Biochemist: The target is a NUDIX domain-containing protein from an Armatimonadota bacterium, possibly just one domain of it: MFNQPIPAVGAIIIKDRHILLIKRGAEPSYGKWSVPGGHIELGETIENALKREVLEETGLVVEISHLAGVYDLIARDGENIEHHYVIIEFLAEAVSGKLRAGTDALECRWVPLAEIANWDVTTTVIACLRENNLI

The starting binder is a nanobody, numbered sequentially rather than by an antibody scheme: QVQLQESGGGLVQPGGSLRLSCAASGTISKFNLGGWYRQAPGKERELVASIAGSRNKKYAESVEGRFTISRDNVKNTLYLQMNSLKPEDTAMYYCRDLIDDSWGQGTQVTVSS

Structure prediction before any mutation:
Amino acid sequence: MFNQPIPAVGAIIIKDRHILLIKRGAEPSYGKWSVPGGHIELGETIENALKREVLEETGLVVEISHLAGVYDLIARDGENIEHHYVIIEFLAEAVSGKLRAGTDALECRWVPLAEIANWDVTTTVIACLRENNLI
Amino acid sequence: QVQLQESGGGLVQPGGSLRLSCAASGTISKFNLGGWYRQAPGKERELVASIAGSRNKKYAESVEGRFTISRDNVKNTLYLQMNSLKPEDTAMYYCRDLIDDSWGQGTQVTVSS
């Protein structure tokens, strides 16, 4: 249970009309598909947090191309707030590395953008993709 | 298969303007993630401007305020309006569709007195 909003980052990585998704291995949204990302650590810039999380989770090195949007993720249990994230999403390009699932992700997969409606993807990622005309 | 073709380059005096166009064929893509890059002789190719969706635009610091990227979804065309051109802007300019990772062949821009 967190007692304050947590800043987080996420990377929308597209290659050859596919988006890179990870299957979440932790709450909130355990077992749903999302983009690589995670918490911004104390003293860490947003850019460094994004690059670090993507490398740790996927093995890929990325460069940021665009700020894609900022989203709230608030998970409740009754009247209690179990998780509260402010998620800063970026469009990013994979520039090197070999794809592999890190220890924090259950799976990591390239998913065709045209098929994303068939995947149980978190609502913040879907909203971000739509706001950027990517779906 | 996406095929991209740039046009609109040429010779211009300092302070002048050019509008580059990049037409896409053989695709339904409308440059939903598109970019213009340039490469001067002896230098590495660099990003000049990129656009995500219709309004999310990014520019290299050296061209900000002078260049404008835009796209036309109906014509399936990516544009770069270049104003207040400087000799330093002389380069081969390339368009790119980042969703498909496809590149045009380039159009030369030369800024000289």
């Amino acid at each position: 249970m967190f007692n304050q909003p947590i800043p987080a980052v996420g990377a929308i990585i597209i290659k050859d009309r596919h988006i890179l998704l990870i299957k979440r291995g932790a709450e909130p949204s355990y077992g749903k598909w999302s983009v690589p990302g995670g918490h911004i650590e104390l003293g860490e810039t947003i850019e460094n947090a994004l690059k670090r999380e993507v490398l740790e989770e996927t093995g890929l090195v990325v460069e940021i191309s665009h700020l894609a949007g900022v989203y709230d993720l608030i998970a409740r249990d009754g009247e209690n707030i179990e998780h509260h994230y402010v998620i800063i999403e970026f469009l990013a390009e994979a520039v090197s590395g070999k794809l592999r699932a890190g220890t924090d992700a259950l799976e990591c997969r390239w998913v065709p953008l045209a098929e994303i409606a068939n995947w149980d993807v978190t609502t913040t990622v879907i909203a971000c993709l739509r706001e950027n005309n990517l779906i | 298969q996406v095929q991209l073709q740039e046009s609109g380059g040429g010779l211009v005096q300092p302070g002048g303007s050019l509008r580059l166009s990049c037409a896409a064929s053989g695709t339904i893509s409308k440059f939903n993630l598109g970019g213009w890059y340039r490469q001067a002789p002896g230098k590495e190719r660099e990003l000049v401007a990129s656009i995500a969706g219709s309004r999310n635009k990014k520019y290299a610091e050296s061209v900000e305020g002078r260049f404008t990227i835009s796209r036309d979804n109906v014509k399936n065309t990516l544009y770069l309006q270049m104003n207040s051109l400087k000799p330093e802007d002389t380069a081969m300019y390339y368009c790119r569709d980042l969703i498909d990772d496809s590149w045009g062949q380039g159009t030369q821009v030369t800024v000289s007195s």

Where do they meet?

Structural biologist: Mainly along the target's strands, around I14, I64 to L67 and L91 to E93, and at loop residues D16, R17 and N133. The binder's CDR1 touches N133 through N32. In CDR2, S50, A52 and N56 surround target H66, while K58 hydrogen-bonds to the nearby backbone. In CDR3, R96 pairs with target E93, and I99 and D100 lie against target R17. Every structure and outcome we discuss is computed, and none is measured.

Biochemist: Take the starting design as the parent, the one to beat. How would S50→R and K58→N in CDR2, with I99→F in CDR3, change engagement?

Structural biologist: They greatly weaken predicted engagement, and no reliable complex emerges. The parent's S50 hydrogen-bonds to target H66, K58 to the backbone of I64 and S65, and I99 rests against I14 and R17. Arginine or phenylalanine may crowd those spots, but I can't single out an edit.

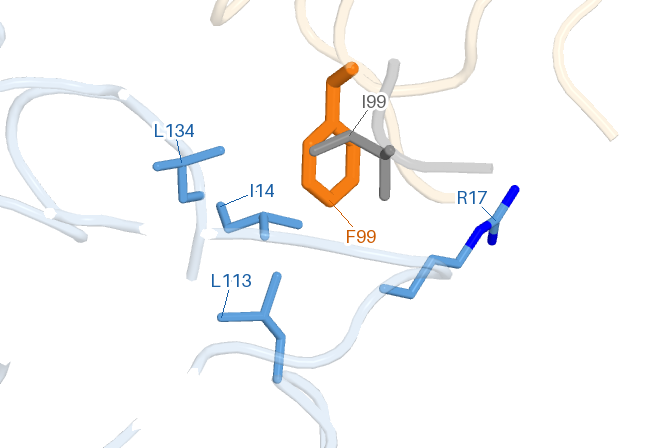
I99→F beside target I14, R17, L113 and L134, with the old side chain gray, the new one orange and target residues blue. In every panel, a dashed line is a polar contact in that particular model; the description keeps to bonds found in a majority of the models.

Biochemist: Is the binder improved by K57→T in CDR2 with I99→V and D101→S in CDR3?

Structural biologist: It appears so in the prediction, and this becomes the parent. Position 57 only grazes target H66 either way. Valine keeps the contact and backbone hydrogen bond with target R17, though not those with I14 and D16. Where D101 had no steady partner, serine touches target D16 and hydrogen-bonds to its backbone. Removing a negative charge near that aspartate plausibly helps, but the edits share the credit.

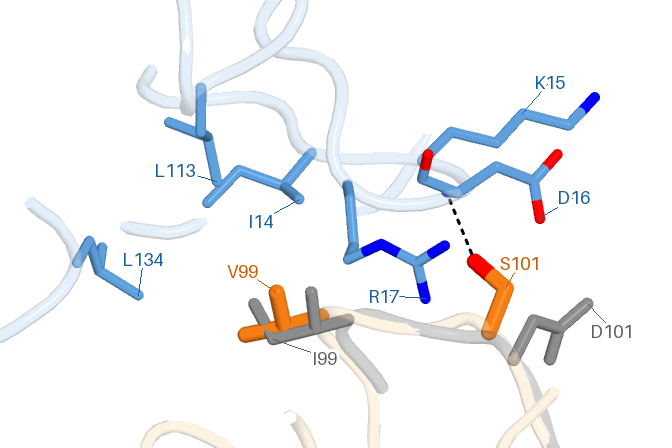
I99→V and D101→S near target I14, D16 and R17.

Biochemist: Suppose I claim that V99→W binds better than this new parent. Do you agree?

Structural biologist: I disagree; it is predicted to bind far worse. Tryptophan keeps valine's hold on target R17, reaches I14 and L113, and adds a backbone hydrogen bond with D16. Those extra contacts don't explain the loss, though the large ring may fit only with strain.

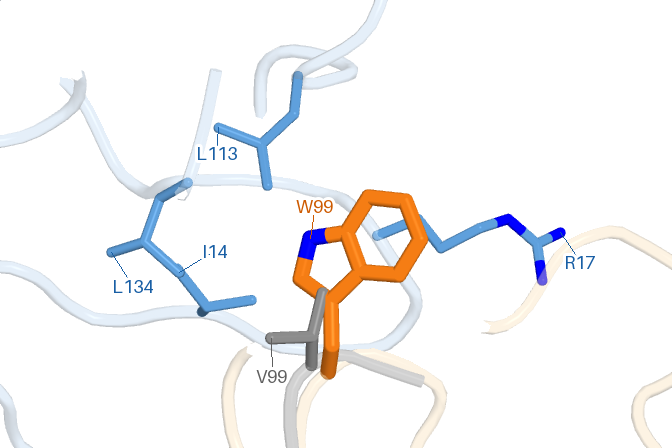
V99→W among target I14, R17, L113 and L134.

Biochemist: Is I51→F, in CDR2, expected to enhance or reduce affinity?

Structural biologist: It is expected to reduce it sharply, leaving no dependable binding geometry. I51 hardly meets target H66. This position usually faces a nanobody's core, so I suspect the ring disturbs the support for CDR2.

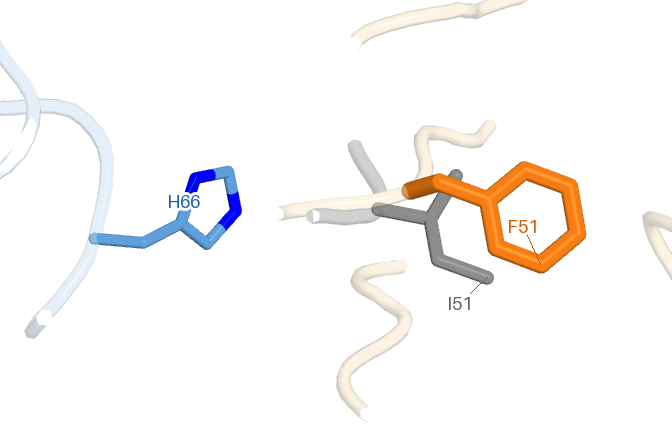
I51→F near target H66.

Biochemist: Is D100→E likely to strengthen binding?

Structural biologist: No, it is predicted to be about neutral. Glutamate retains the negative charge, lying against target R17 and forming the salt bridge as aspartate does. The binder's I28 loses touch with R17, at no evident cost.

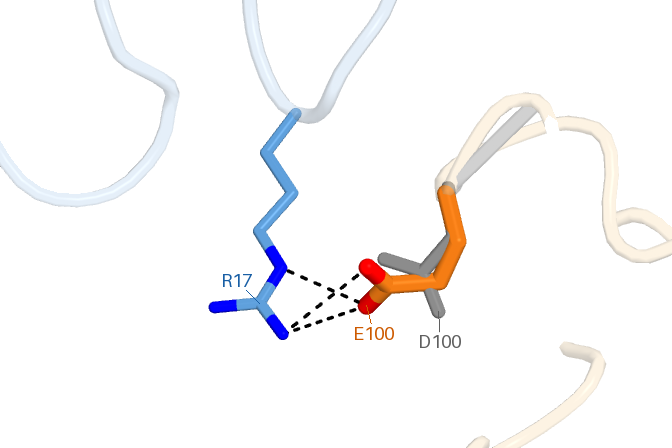
D100→E beside target R17.

Biochemist: What would K30→R in CDR1, with A52→I and N56→S, do to engagement?

Structural biologist: They weaken it in the model. Isoleucine extends from target H66 to L91 and N132, but serine keeps only a hydrogen bond to H66 from asparagine's network with H66 and L67. Position 30, previously without a steady partner, now brings positive charge close to target R17, which also loses the binder's I28 contact and D100 salt bridge. Repulsion may outweigh the contacts gained elsewhere.

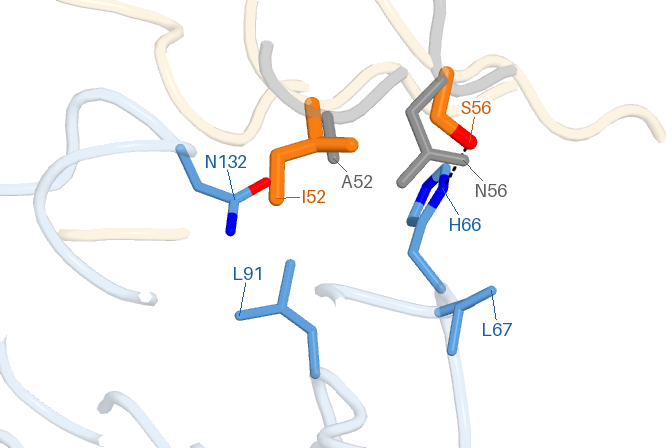
A52→I and N56→S with target H66, L67, L91 and N132.

Biochemist: Do I28→P in CDR1, I51→H and L98→P in CDR3 improve the binder?

Structural biologist: It appears not; predicted binding worsens greatly, with no trustworthy placement. In the parent, I28 leans on target R17, while I51 and L98 only brush the target. Prolines restrict the backbone and histidine puts polarity at a probably buried position, so distorted loops are a reasonable guess.

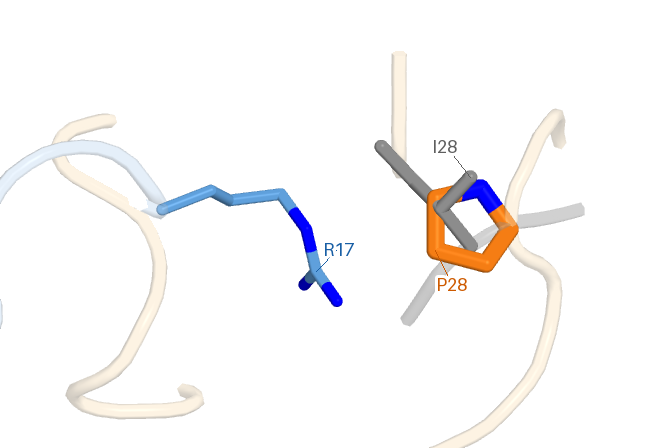
I28→P near target R17.

Biochemist: Would you agree that L98→I alone makes a better binder?

Structural biologist: No, the prediction is about equal. Leucine skims target I14 and E93, whereas isoleucine settles against E93. The binder's L33 also meets target L91, and V99 gains a backbone hydrogen bond with target D16. These small adjustments apparently add little, and the parent stays.

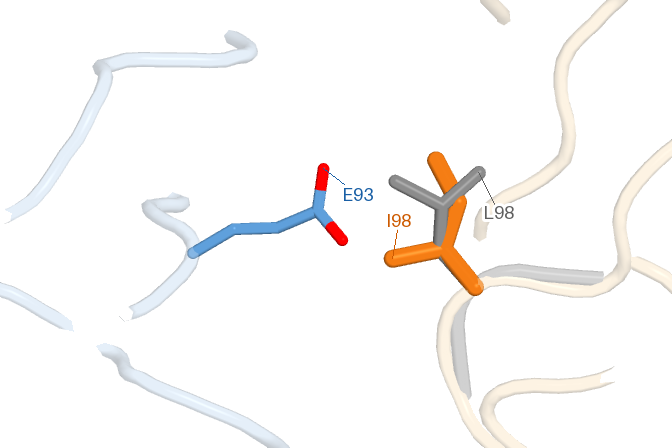
L98→I beside target E93.

Biochemist: Should G34→A in CDR1, A52→I and D100→W raise or lower affinity?

Structural biologist: They are expected to lower it. Position 34 has no steady target contact either way. Isoleucine again adds target L91 and N132 to H66, but the binder's N56 loses part of its hold on H66. Tryptophan touches target R17 without aspartate's salt bridge, and the binder's I28 slips off R17. Both designs with I52 fare worse, though neither isolates it.

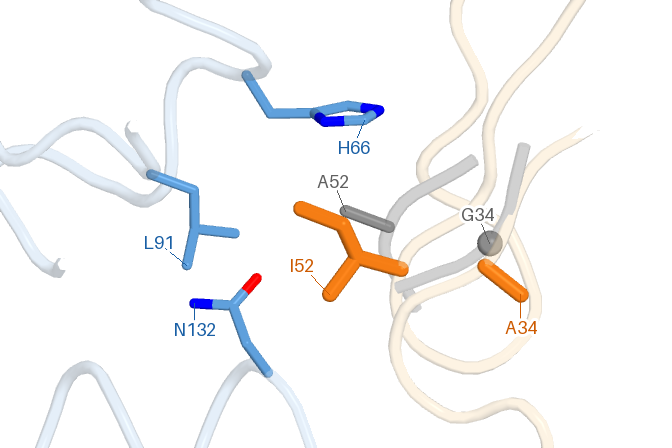
A52→I and G34→A with target H66, L91 and N132.

Biochemist: Are I51→L, R96→K and L98→V likely to strengthen binding?

Structural biologist: No, they are probably neutral, going by the model. Leucine remains at the fringe of target H66, lysine preserves arginine's salt bridge with target E93, and valine sits closer against E93 than L98 does. Each keeps its chemical character, which may be why the set is tolerated.

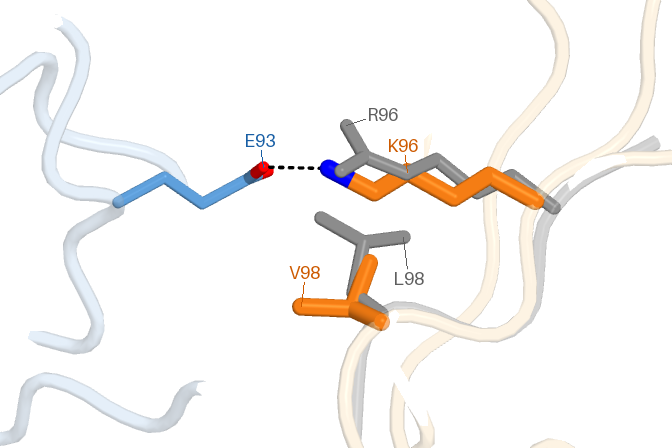
L98→V and R96→K around target E93.

Biochemist: How would I28→F and L33→V in CDR1, with V99→L, affect engagement?

Structural biologist: Predicted engagement falls steeply, and the binder finds no convincing position. The parent's I28 and V99 both touch target R17, while L33 lightly contacts target S65, H66 and L91. All stay hydrophobic, so shape may be the trouble, though I can't say where.

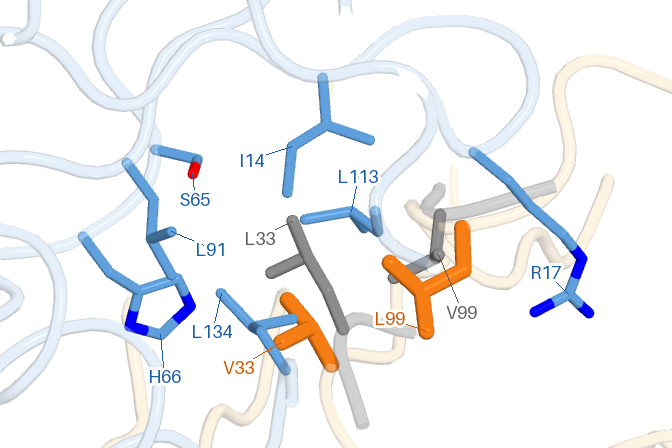
V99→L and L33→V with target I14, R17, S65, H66 and L91.

Biochemist: Is the design improved by K58→H, L98→Q and D100→G?

Structural biologist: It appears not; modelled binding worsens. Histidine lies against target S65 and H66 but gives up lysine's hydrogen bond to the I64 backbone. Glutamine meets target E93 and bonds to the A92 backbone. Glycine loses the salt bridge with target R17 and may loosen CDR3. The binder's N56 also loses its backbone bond to H66, and new contacts elsewhere seem not to compensate.

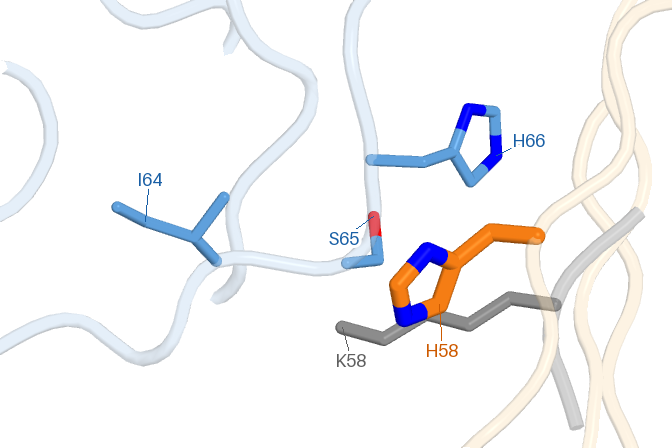
K58→H beside target I64, S65 and H66.

Biochemist: Say I claim that S50→V, A52→P and S101→D beat the parent. Agree or disagree?

Structural biologist: Disagree; the design is predicted to bind far worse, without a credible complex. Valine cannot make S50's hydrogen bond to target H66, proline constrains the backbone where A52 touches H66, and aspartate returns negative charge near target D16. The starting design binds in the model with D101, so I suspect the CDR2 edits contribute.

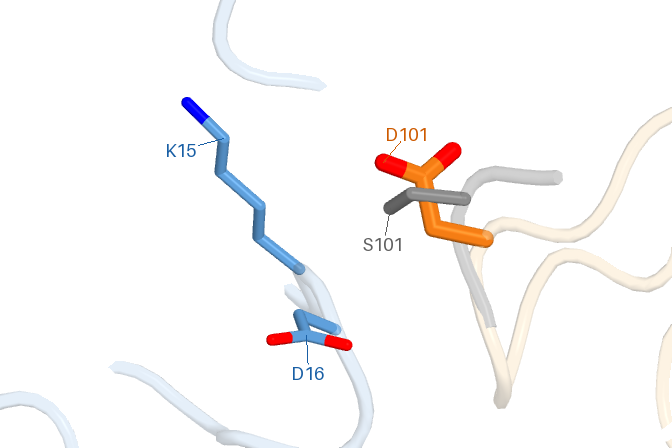
S101→D near target K15 and D16.

Biochemist: Are A52→M, K58→N and L98→Q expected to enhance or reduce affinity?

Structural biologist: They are expected to do neither. Methionine reaches beyond target H66 to A68, L91 and N132. Asparagine bonds to the target backbone at S65 instead of I64, and glutamine makes only glancing contacts around target E93. So position 52 can accommodate a longer, flexible side chain, at least in this combination, with no net benefit.

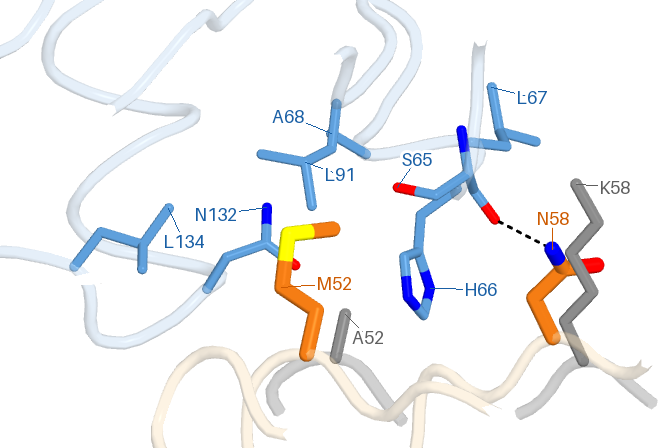
A52→M and K58→N with target S65, H66, A68, L91 and N132.

Biochemist: Are L33→F, T57→I and S101→N likely to strengthen binding?

Structural biologist: No, they are predicted to weaken it greatly, and the complex is too uncertain to read. The parent's L33 and T57 make only faint contacts around target H66, while S101 bonds to the backbone of target D16. Asparagine might spoil that fit, but any of the edits could be responsible.

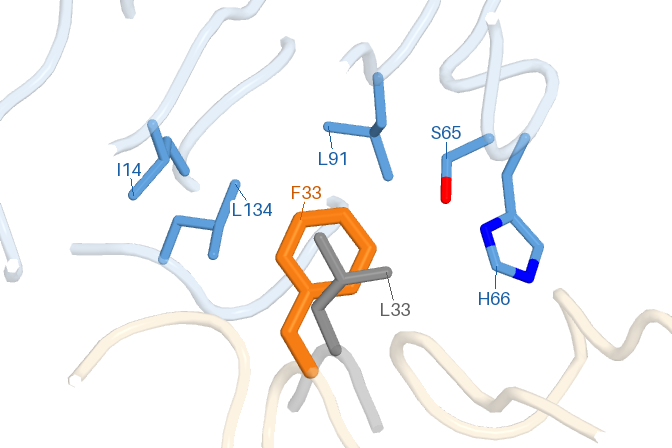
L33→F among target I14, S65, H66 and L91.

Biochemist: How would L33→W alone change engagement?

Structural biologist: It greatly strengthens predicted engagement, and this becomes the parent. Where leucine merely brushes target S65, H66 and L91, tryptophan lies against S65, L91 and A92 and hydrogen-bonds to S65. Its broad ring and NH donor seem to suit this partly hydrophobic, partly polar patch. Phenylalanine lacks that donor, though its accompanying edits prevent a clean comparison.

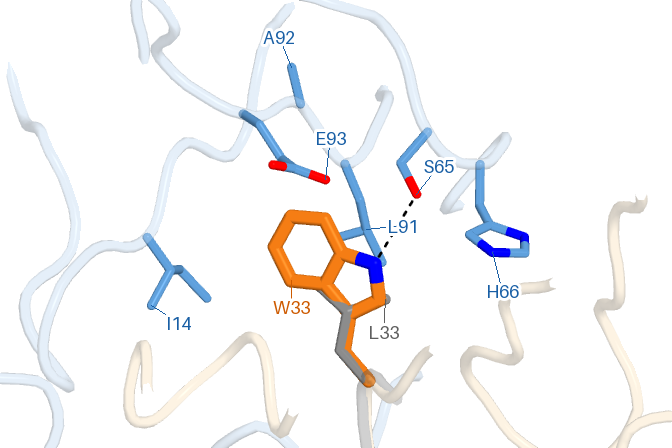
L33→W with target S65, H66, L91 and A92.

Biochemist: With W33 in place, is the binder improved by D100→S?

Structural biologist: It appears not; the prediction hardly changes. Serine still touches target R17 but loses the salt bridge, while the binder's W33 gains contact with target I14. The charge pair therefore looks dispensable here. The parent keeps D100.

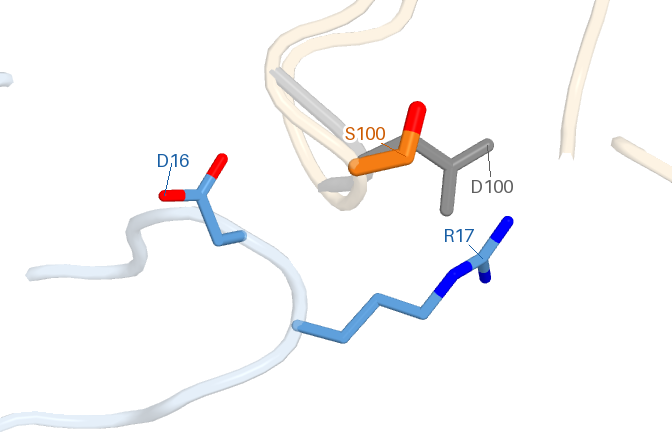
D100→S beside target D16 and R17.

Biochemist: Would you agree that N56→T binds better than the parent?

Structural biologist: No, it is predicted to be about equal. Threonine stays against target H66 but loses the hydrogen bonds to H66 and L67, and the binder's K58 loses its bond to the backbone of target S65. The contacts don't explain why this costs so little; perhaps water replaces those partners easily.

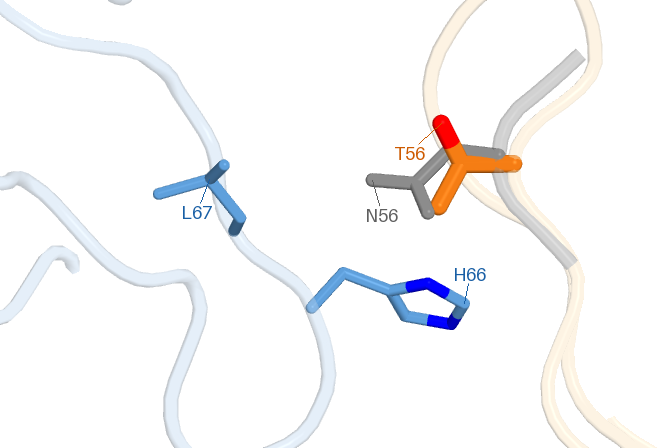
N56→T beside target H66 and L67.

Biochemist: Which design is best overall?

Structural biologist: The one carrying L33→W, K57→T, I99→V and D101→S, which is predicted to bind far better than the start, with a confidently modelled interface: QVQLQESGGGLVQPGGSLRLSCAASGTISKFNWGGWYRQAPGKERELVASIAGSRNTKYAESVEGRFTISRDNVKNTLYLQMNSLKPEDTAMYYCRDLVDSSWGQGTQVTVSS

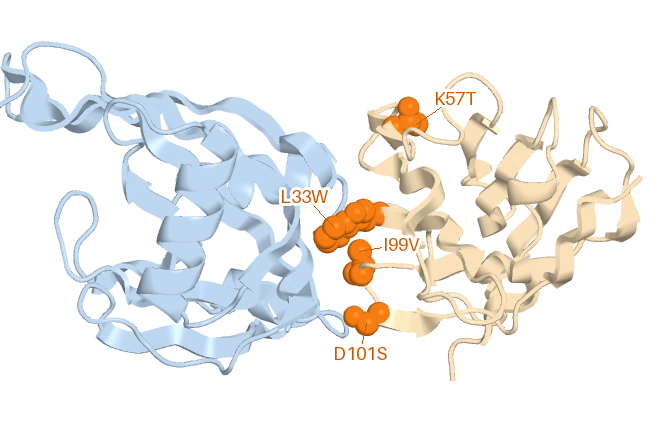
The whole final complex, with the target pale blue, the binder pale orange and side chains that differ from the start as orange spheres.

Biochemist: So what does this target want from a binder?

Structural biologist: The predictions most clearly favor tryptophan at binder position 33, covering target S65, L91 and A92. Along target D16 and R17, they favor compact V99 and small, uncharged S101, although those arrive together with T57. The favored design also holds target H66 with small S50 and A52, reaches target N133 with N32, leans I28 on target R17, and offers target E93 a positive charge at 96, where lysine also serves.

There is latitude elsewhere: 56 accepts threonine, 98 other aliphatic residues, and 100 glutamate or serine. The predictions argue against tryptophan at 99 and phenylalanine at 51, and less certainly against loop prolines, isoleucine at 52 and positive charge near target R17. Extra contacts alone do not reliably improve predicted binding.